# Substitutions in an antibody Fv against a putative Se/S carrier protein-like domain

## The starting design

The starting design is an antibody Fv, modelled with both VH and VL against a helix and neighbouring residues of its target, a putative Se/S carrier protein-like domain-containing protein from Eubacteriales. Every structure and outcome here is a computed prediction, and none comes from an experiment.

Target sequence: MEACYYLLTFDRSQSALSAERVLRPRVPVQVMPTLRQLSVSCGISLRVEREHYPALAAALRDALLSPEEYRLYYVDHTQIKEMKEG

Starting design: VH: EVQLVQSGAEVKKPGESLKISCKGSGYTFTNYLLGWVRQMPGKGLEWMGDILPKISFTTYSEKFKVQVTISADKSISTAYLQWSSLKASDTAMYYCAREEYGASGDAIDAIEYWGQGTLVTVSS VL: DIVMTQTPLSLSVTPGQPASISCRSSQSLVSRGGITYLHWYLQKPGQSPQLLIYKVSNRLSGVPDRFSGSGSGTDFTLKISRVEAEDVGVYYCSQYLTKTTTFGQGTKVEIK

Predicted structure:
Amino acid sequence: MEACYYLLTFDRSQSALSAERVLRPRVPVQVMPTLRQLSVSCGISLRVEREHYPALAAALRDALLSPEEYRLYYVDHTQIKEMKEG
Amino acid sequence: EVQLVQSGAEVKKPGESLKISCKGSGYTFTNYLLGWVRQMPGKGLEWMGDILPKISFTTYSEKFKVQVTISADKSISTAYLQWSSLKASDTAMYYCAREEYGASGDAIDAIEYWGQGTLVTVSS
Amino acid sequence: DIVMTQTPLSLSVTPGQPASISCRSSQSLVSRGGITYLHWYLQKPGQSPQLLIYKVSNRLSGVPDRFSGSGSGTDFTLKISRVEAEDVGVYYCSQYLTKTTTFGQGTKVEIK
């Protein structure tokens, strides 16, 4: 059971499912309920295992998802860190 | 071909329980949100909530969240809408609906597929 | 919940004449990504609803080009350039900006 992973969260459930469809050809992703620590308003999220982060990063750089449509977190056991500069 | 087939019409008395069904076929049932929409006689459409069967995750309209239960049985590709105690005001047509989604601004992101409806009549 | 208000609630139209239905939302339907989640449905007599137009102005495949949608922010319009007998029914606008959706009250279109 790996407790370290990346999590994409969304404002809309449809956005999460759309992102899963777009990412699946390039990035192994798993649909899961949004962690309670991140807000009850984010219903459905995508989990990406650590070894697949390079593929995720490339997909995001290629603008497969609009940056305004998601937030990216790193989850380390119980600690959650938003992934952005600054 | 995507199809949503609902259970047949129901005539019930106040206080009785009821569970109606919507069977999805022609697609991967567990990968799509499936919602329920109420239409009272002579009235408009009201979204009640939806479920993602893959993870049994439900979202309810605030109006309906204590009045009904939405569930699914993945093994038979079927979603359910359930009342523990019906009221006369529950008399309505109930539609199940599959929400479409896509990756871009061209994507539909709306309700494209609808069941045929289940008429529920609750009367003394 | 976002309230969707349609006007008029009913229309009686001579065949071949235009029809116009207005929909107003209680708040902007534009997402952070600049997409407007406003949709139009038609429910013909005795039938389930069917999607006509999604995201303001996009016709679903198979929908005639006499149907057009427009608008922005909180104010939206569905137009039928020449009403035909098969266009009768109740038209609904809806929003799906957040985790819940809501519909307008409906506009009944009849042939006179």

Numbering runs sequentially along each chain and follows no antibody scheme.

VH covers the helix and an adjacent, mostly nonpolar patch. VH Leu33 rests on target Ser13 and Leu17, and VH Tyr101 lies along target Leu17, Ser18 and Arg21. Hydrogen bonds link VH Tyr32 and Tyr101 to target Arg21, and VH Gly102 to target Ser18. In CDR-H2, VH Leu52, Lys54, Ile55 and Phe57 spread across target Leu17, Val31, Met32, Pro33, Gly43 and Ile44.

VL meets a more polar surface. VL Tyr37, Tyr96 and Leu97 gather around target Arg12, while VL Arg32 reaches target Asp11 and Glu68.

## Candidate 1: VH phenylalanine 57 to tyrosine

This substitution adds a hydroxyl to VH Phe57, whose ring sits against target Pro33, Gly43 and Ile44. The candidate is predicted to bind more loosely than the starting design.

It cannot be placed on the target with confidence, so its contacts are unknown. A hydroxyl may be costly to bury in this largely nonpolar spot, or may simply not fit. Phenylalanine stays.

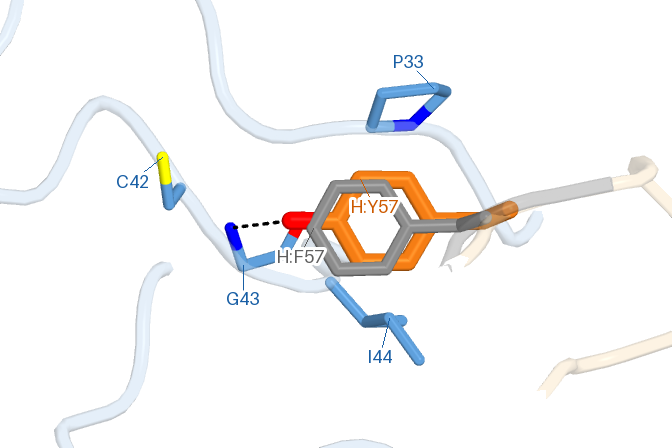
VH phenylalanine 57 to tyrosine beside target Pro33, Cys42, Gly43 and Ile44, with the old side chain gray, the new one orange and target residues blue. Only one of the repeated predictions is pictured each time, with dashes for its possible hydrogen bonds; the text counts only contacts that most of the models share.

## Candidate 2: VH aspartate 109 to asparagine

VH Asp109, in CDR-H3, just brushes target Arg12, Gln14 and Ser18. Asparagine keeps its shape and removes its charge. The substitution is worth a look because it impairs predicted binding.

No reliable pose emerges. Electrostatic attraction does not need close contact, so the acid may help by lying near the positive target Arg12. Aspartate stays.

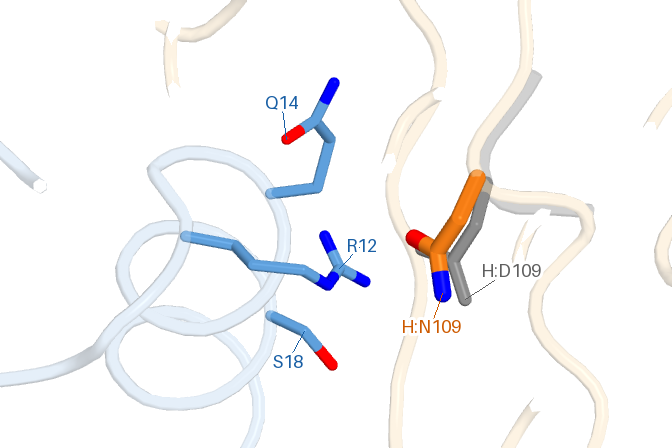
VH aspartate 109 to asparagine, with target Arg12, Gln14 and Ser18.

## Candidate 3: VH isoleucine 55 to leucine and VH glutamate 100 to glycine

VH Ile55 lies against the target strand at Val31, Met32 and Pro33, while VH Glu100 in CDR-H3 only grazes target Gln14. Against the target, leucine and glycine at these positions make for a far worse predicted binder.

The model settles on no dependable arrangement. Leucine branches differently and may fit the strand poorly, and glycine may loosen CDR-H3, but the effects cannot be separated. Neither is kept.

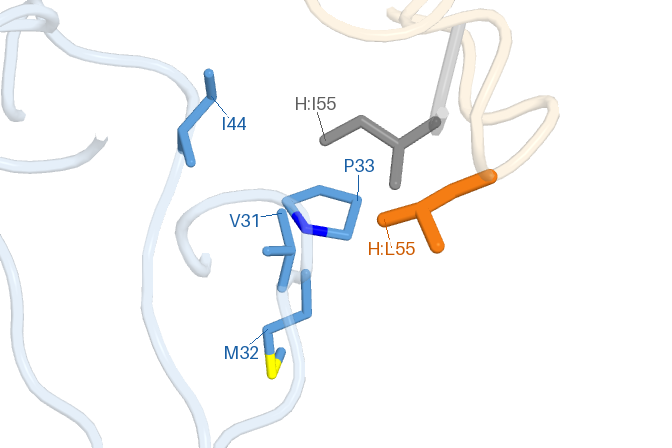
VH isoleucine 55 to leucine, with target Val31, Met32, Pro33 and Ile44.

## Candidate 4: VH aspartate 109 to arginine

Arginine reverses the charge of VH Asp109, at the fringe of target Arg12, Gln14 and Ser18. Assessed against the target, this variant shows a loss in predicted affinity.

Its placement is uncertain. A long positive side chain could repel target Arg12, though the loss with neutral asparagine suggests that removing the acid is already enough to hurt. The starting design remains the best design so far.

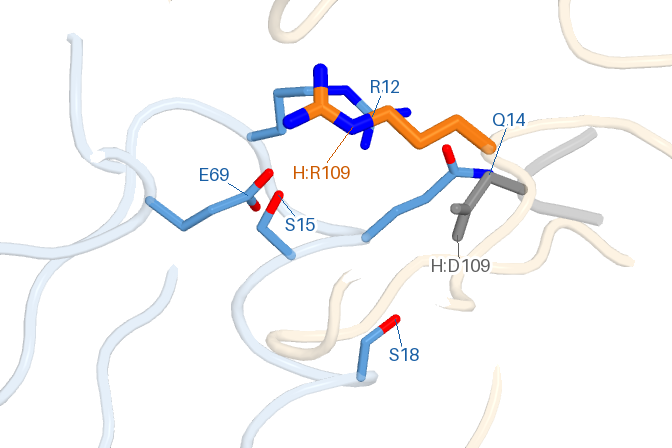
VH aspartate 109 to arginine, laid onto the earlier design's pose, with target Arg12, Gln14, Ser15, Ser18 and Glu69.

## Candidate 5: VL arginine 32 to asparagine

VL Arg32, in CDR-L1, forms a salt bridge with target Asp11, leans on target Glu68 and hydrogen-bonds to that residue's backbone. It also sits near the like charge of target Arg71. The computed outcome for asparagine, compared with the best design so far, is a loss.

The resulting pose is too uncertain to read. Asparagine is neutral and probably too short for the same contacts, a cost that seems to outweigh any relief from repulsion. Arginine stays.

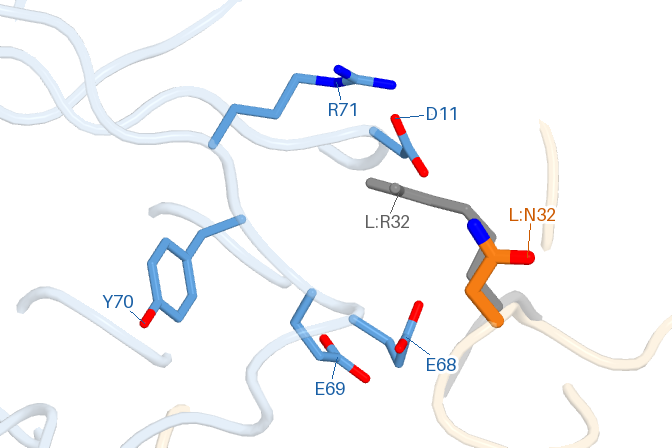
VL arginine 32 to asparagine, laid onto the earlier design's pose, with target Asp11, Glu68, Glu69, Tyr70 and Arg71.

## Candidate 6: VL tyrosine 96 to aspartate

VL Tyr96, in CDR-L3, makes a backbone hydrogen bond with target Arg12 and rests against target Gln14. With aspartate here, the predicted interface is likely far better than that of the best design so far.

VL Asp96 keeps the backbone bond and adds a salt bridge to target Arg12 and a hydrogen bond to target Gln14. A small acid appears to suit these polar side chains much better than an aromatic ring does. This candidate becomes the best design so far.

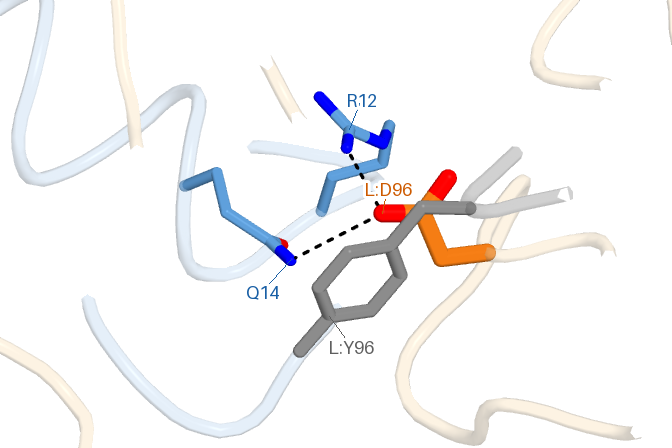
VL tyrosine 96 to aspartate, with target Arg12 and Gln14.

## Candidate 7: VL arginine 32 to tryptophan

Tryptophan puts a broad, neutral ring system where VL Arg32 engages target Asp11 and Glu68. This binder is expected to hold the target far more loosely than the best design so far.

No trustworthy pose is found. Like asparagine, tryptophan cannot form the salt bridge, and its bulk may also crowd the target's loops. It is not carried forward.

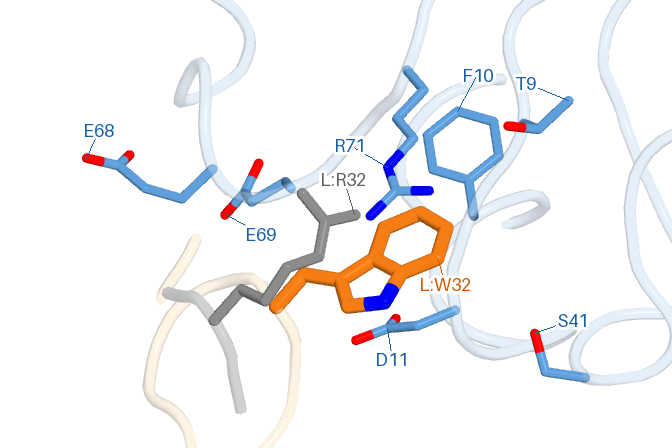
VL arginine 32 to tryptophan, among target residues including Asp11, Glu68 and Arg71.

## Candidate 8: VL leucine 97 to phenylalanine

In the best design so far, VL Leu97 of CDR-L3 makes only glancing contact with target Asp11 and Arg12. Phenylalanine here deserves a look because it impairs modelled binding.

The ring touches the same residues just as lightly, while VL Tyr37 loses its hydrogen bond to target Arg12. The larger side chain may disturb its neighbours without adding anything itself. Leucine stays.

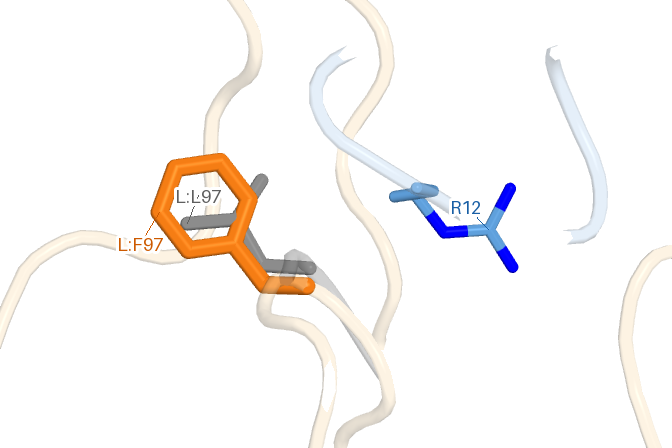
VL leucine 97 to phenylalanine, with target Arg12.

## Candidate 9: VL aspartate 96 to proline

VL Asp96 holds target Arg12 through a salt bridge and a backbone hydrogen bond, and also hydrogen-bonds to target Gln14. Proline in its place makes for a far worse binder in the prediction.

All of those bonds disappear, leaving faint contact with target Arg12. Proline lacks the carboxylate and restricts the backbone, which probably explains the loss. Aspartate stays.

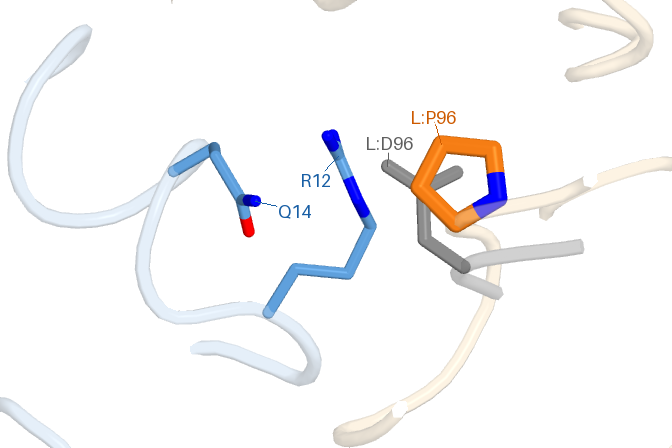
VL aspartate 96 to proline, with target Arg12 and Gln14.

## Candidate 10: VH glutamate 100 to serine

Serine shortens and neutralizes VH Glu100, which only skims target Gln14. Evaluated against the target, the variant shows essentially no change in predicted affinity.

VH Ser100 has no consistent target contact, so the glutamate seems dispensable in this setting. That does not settle Candidate 3, because glycine can affect a loop differently from serine. Glutamate is retained.

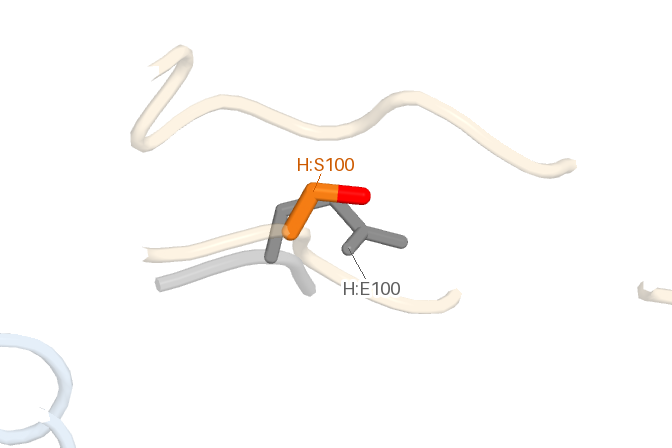
VH glutamate 100 to serine, with no target residue near enough to be drawn.

## Candidate 11: VH leucine 33 to phenylalanine and VH lysine 54 to glutamate

VH Leu33, in CDR-H1, now nestles against target Ser13, Gln14 and Leu17, and VH Lys54 lies on target Val31. With phenylalanine and glutamate in their places, the predicted outcome relative to the best design so far is a large loss.

The complex cannot be modelled confidently. The ring may be too large to sit against the helix, and the charge reversal may unsettle CDR-H2. Either or both could be responsible, and neither is kept.

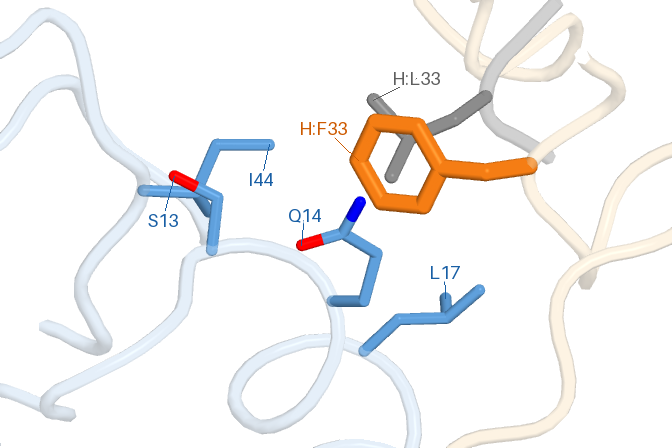
VH leucine 33 to phenylalanine, with target Ser13, Gln14, Leu17 and Ile44.

## Candidate 12: VH glutamate 99 to proline and VL leucine 97 to valine

VH Glu99, in CDR-H3, hydrogen-bonds to target Gln14, and VL Leu97 brushes target Asp11 and Arg12. With proline and valine, the computed interface is likely better than that of the best design so far.

VH Pro99 trades the hydrogen bond for packing against target Gln14, and VL Val97 only grazes target Arg12. VH Tyr101 regains the backbone hydrogen bond to target Arg21 seen in the starting design. Proline may steady CDR-H3 and valine may ease crowding, but neither is tested alone. Both are carried forward.

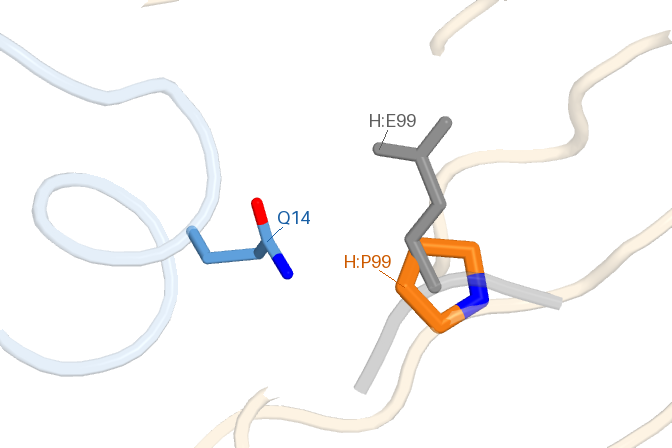
VH glutamate 99 to proline, with target Gln14.

## Candidate 13: VL aspartate 96 to tryptophan and VL threonine 98 to histidine

VL Asp96 bonds to target Arg12 and Gln14, while nearby VL Thr98 lightly touches target Asp11 and Arg12. With tryptophan and histidine, the binder is predicted to bind far more loosely.

VL Trp96 keeps the backbone bond but loses the salt bridge, and merely rests on target Gln14, much as tyrosine does in the starting design. VL His98 remains peripheral, and VH Pro99 loses its packing against target Gln14. The missing acid fits the other results at VL position 96, although histidine may contribute. Neither is kept.

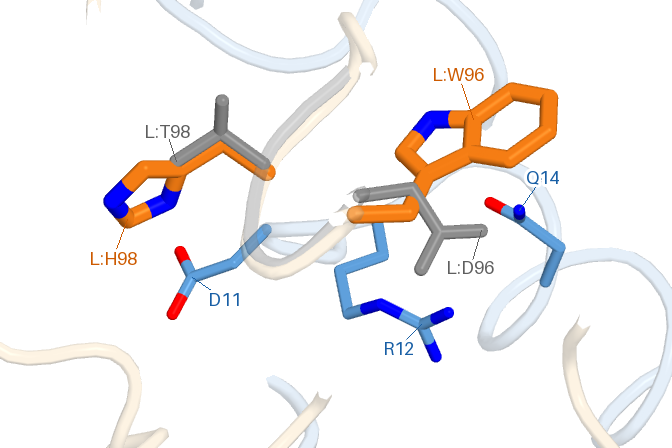
VL aspartate 96 to tryptophan and VL threonine 98 to histidine, with target Asp11, Arg12 and Gln14.

## Candidate 14: VL tyrosine 37 to arginine

VL Tyr37, in CDR-L1, lies against target Arg12 and hydrogen-bonds to it. Arginine here merits attention because it greatly impairs predicted binding.

VL Arg37 still touches target Arg12, but offers a like charge in place of the hydrogen bond. VL Asp96 also loses its bond to target Gln14, and VH Lys54 its packing on target Val31. Repulsion may be shifting the wider interface. Tyrosine stays.

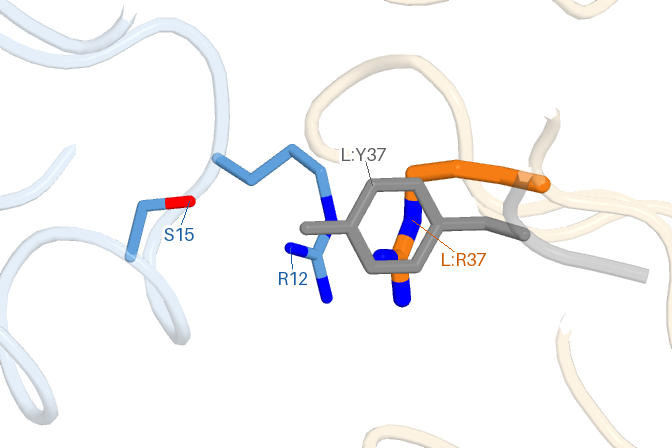
VL tyrosine 37 to arginine, with target Arg12 and Ser15.

## Candidate 15: VH alanine 103 to glycine and VL arginine 32 to tyrosine

VH Ala103, in CDR-H3, skims target Ser18 and Val22, and VL Arg32 engages target Asp11 and Glu68. Assessed against the target, the variant with glycine and tyrosine shows a large loss in computed affinity.

VH Gly103 gains a backbone hydrogen bond to target Ser18, and VH Asp109 gains one to target Arg12. VL Tyr32 leans on target Arg71 and gives up the former contacts, while VL Tyr37 loses its bond to target Arg12. The missing salt bridge to target Asp11 is a plausible cause, shared by every replacement of VL Arg32, but glycine's part is not isolated. Neither is kept.

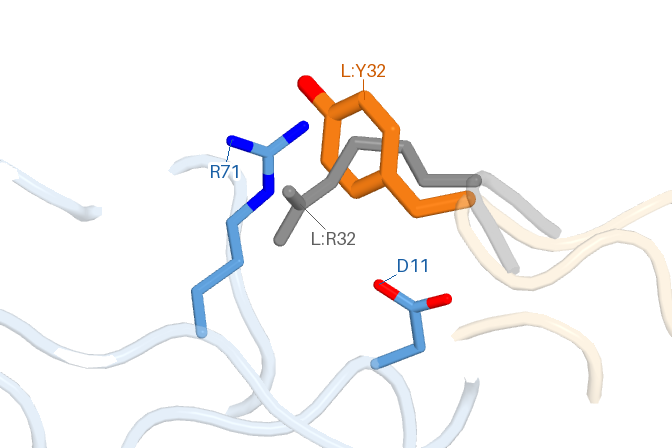
VL arginine 32 to tyrosine, with the old binder laid onto the new pose, beside target Asp11 and Arg71.

## The best design overall

Candidate 12 ranks highest. It carries VL tyrosine 96 to aspartate, VL leucine 97 to valine and VH glutamate 99 to proline, and is predicted to bind far better than the starting design.

Final design: VH: EVQLVQSGAEVKKPGESLKISCKGSGYTFTNYLLGWVRQMPGKGLEWMGDILPKISFTTYSEKFKVQVTISADKSISTAYLQWSSLKASDTAMYYCARPEYGASGDAIDAIEYWGQGTLVTVSS VL: DIVMTQTPLSLSVTPGQPASISCRSSQSLVSRGGITYLHWYLQKPGQSPQLLIYKVSNRLSGVPDRFSGSGSGTDFTLKISRVEAEDVGVYYCSQDVTKTTTFGQGTKVEIK

Its interface is modelled with confidence, and some unchanged residues engage more fully than at the start. VH Asp109 forms a salt bridge with target Arg12 and a hydrogen bond to target Gln14. VH Glu100 forms a salt bridge with target Arg21, so its earlier tolerance of serine may not hold here.

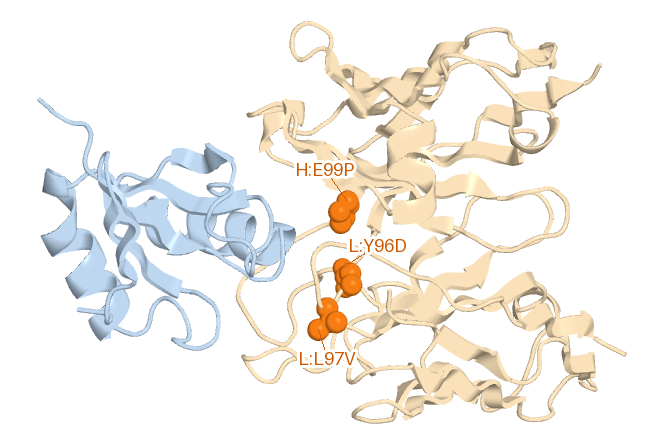
The whole final complex, with the target pale blue, the binder pale orange and side chains that differ from the start as orange spheres.

## What this target wants from a binder

The predictions favor acidic and hydrogen-bonding partners around target Arg12 and Gln14. Aspartate at VL position 96 gives the clearest gain, supported by aspartate at VH position 109 and tyrosine at VL position 37. Next door, target Asp11 calls for the opposite charge, and arginine at VL position 32 outranks every alternative tried despite the nearby target Arg71.

Across the helix and nonpolar patch, the predictions favor keeping the close packing of VH Leu33, Ile55 and Phe57, although the evidence for the first two comes from paired substitutions. VH Tyr32, Leu52, Tyr101 and Gly102 also carry modelled contacts but are untested. Proline at VH position 99 and valine at VL position 97 are favored as a pair.

The predictions argue against placing positive charge near target Arg12, removing the acids that face it, or giving up the salt bridge to target Asp11. They also disfavor aromatic rings at VL positions 96 and 97, proline at VL position 96, and a hydroxyl on VH Phe57.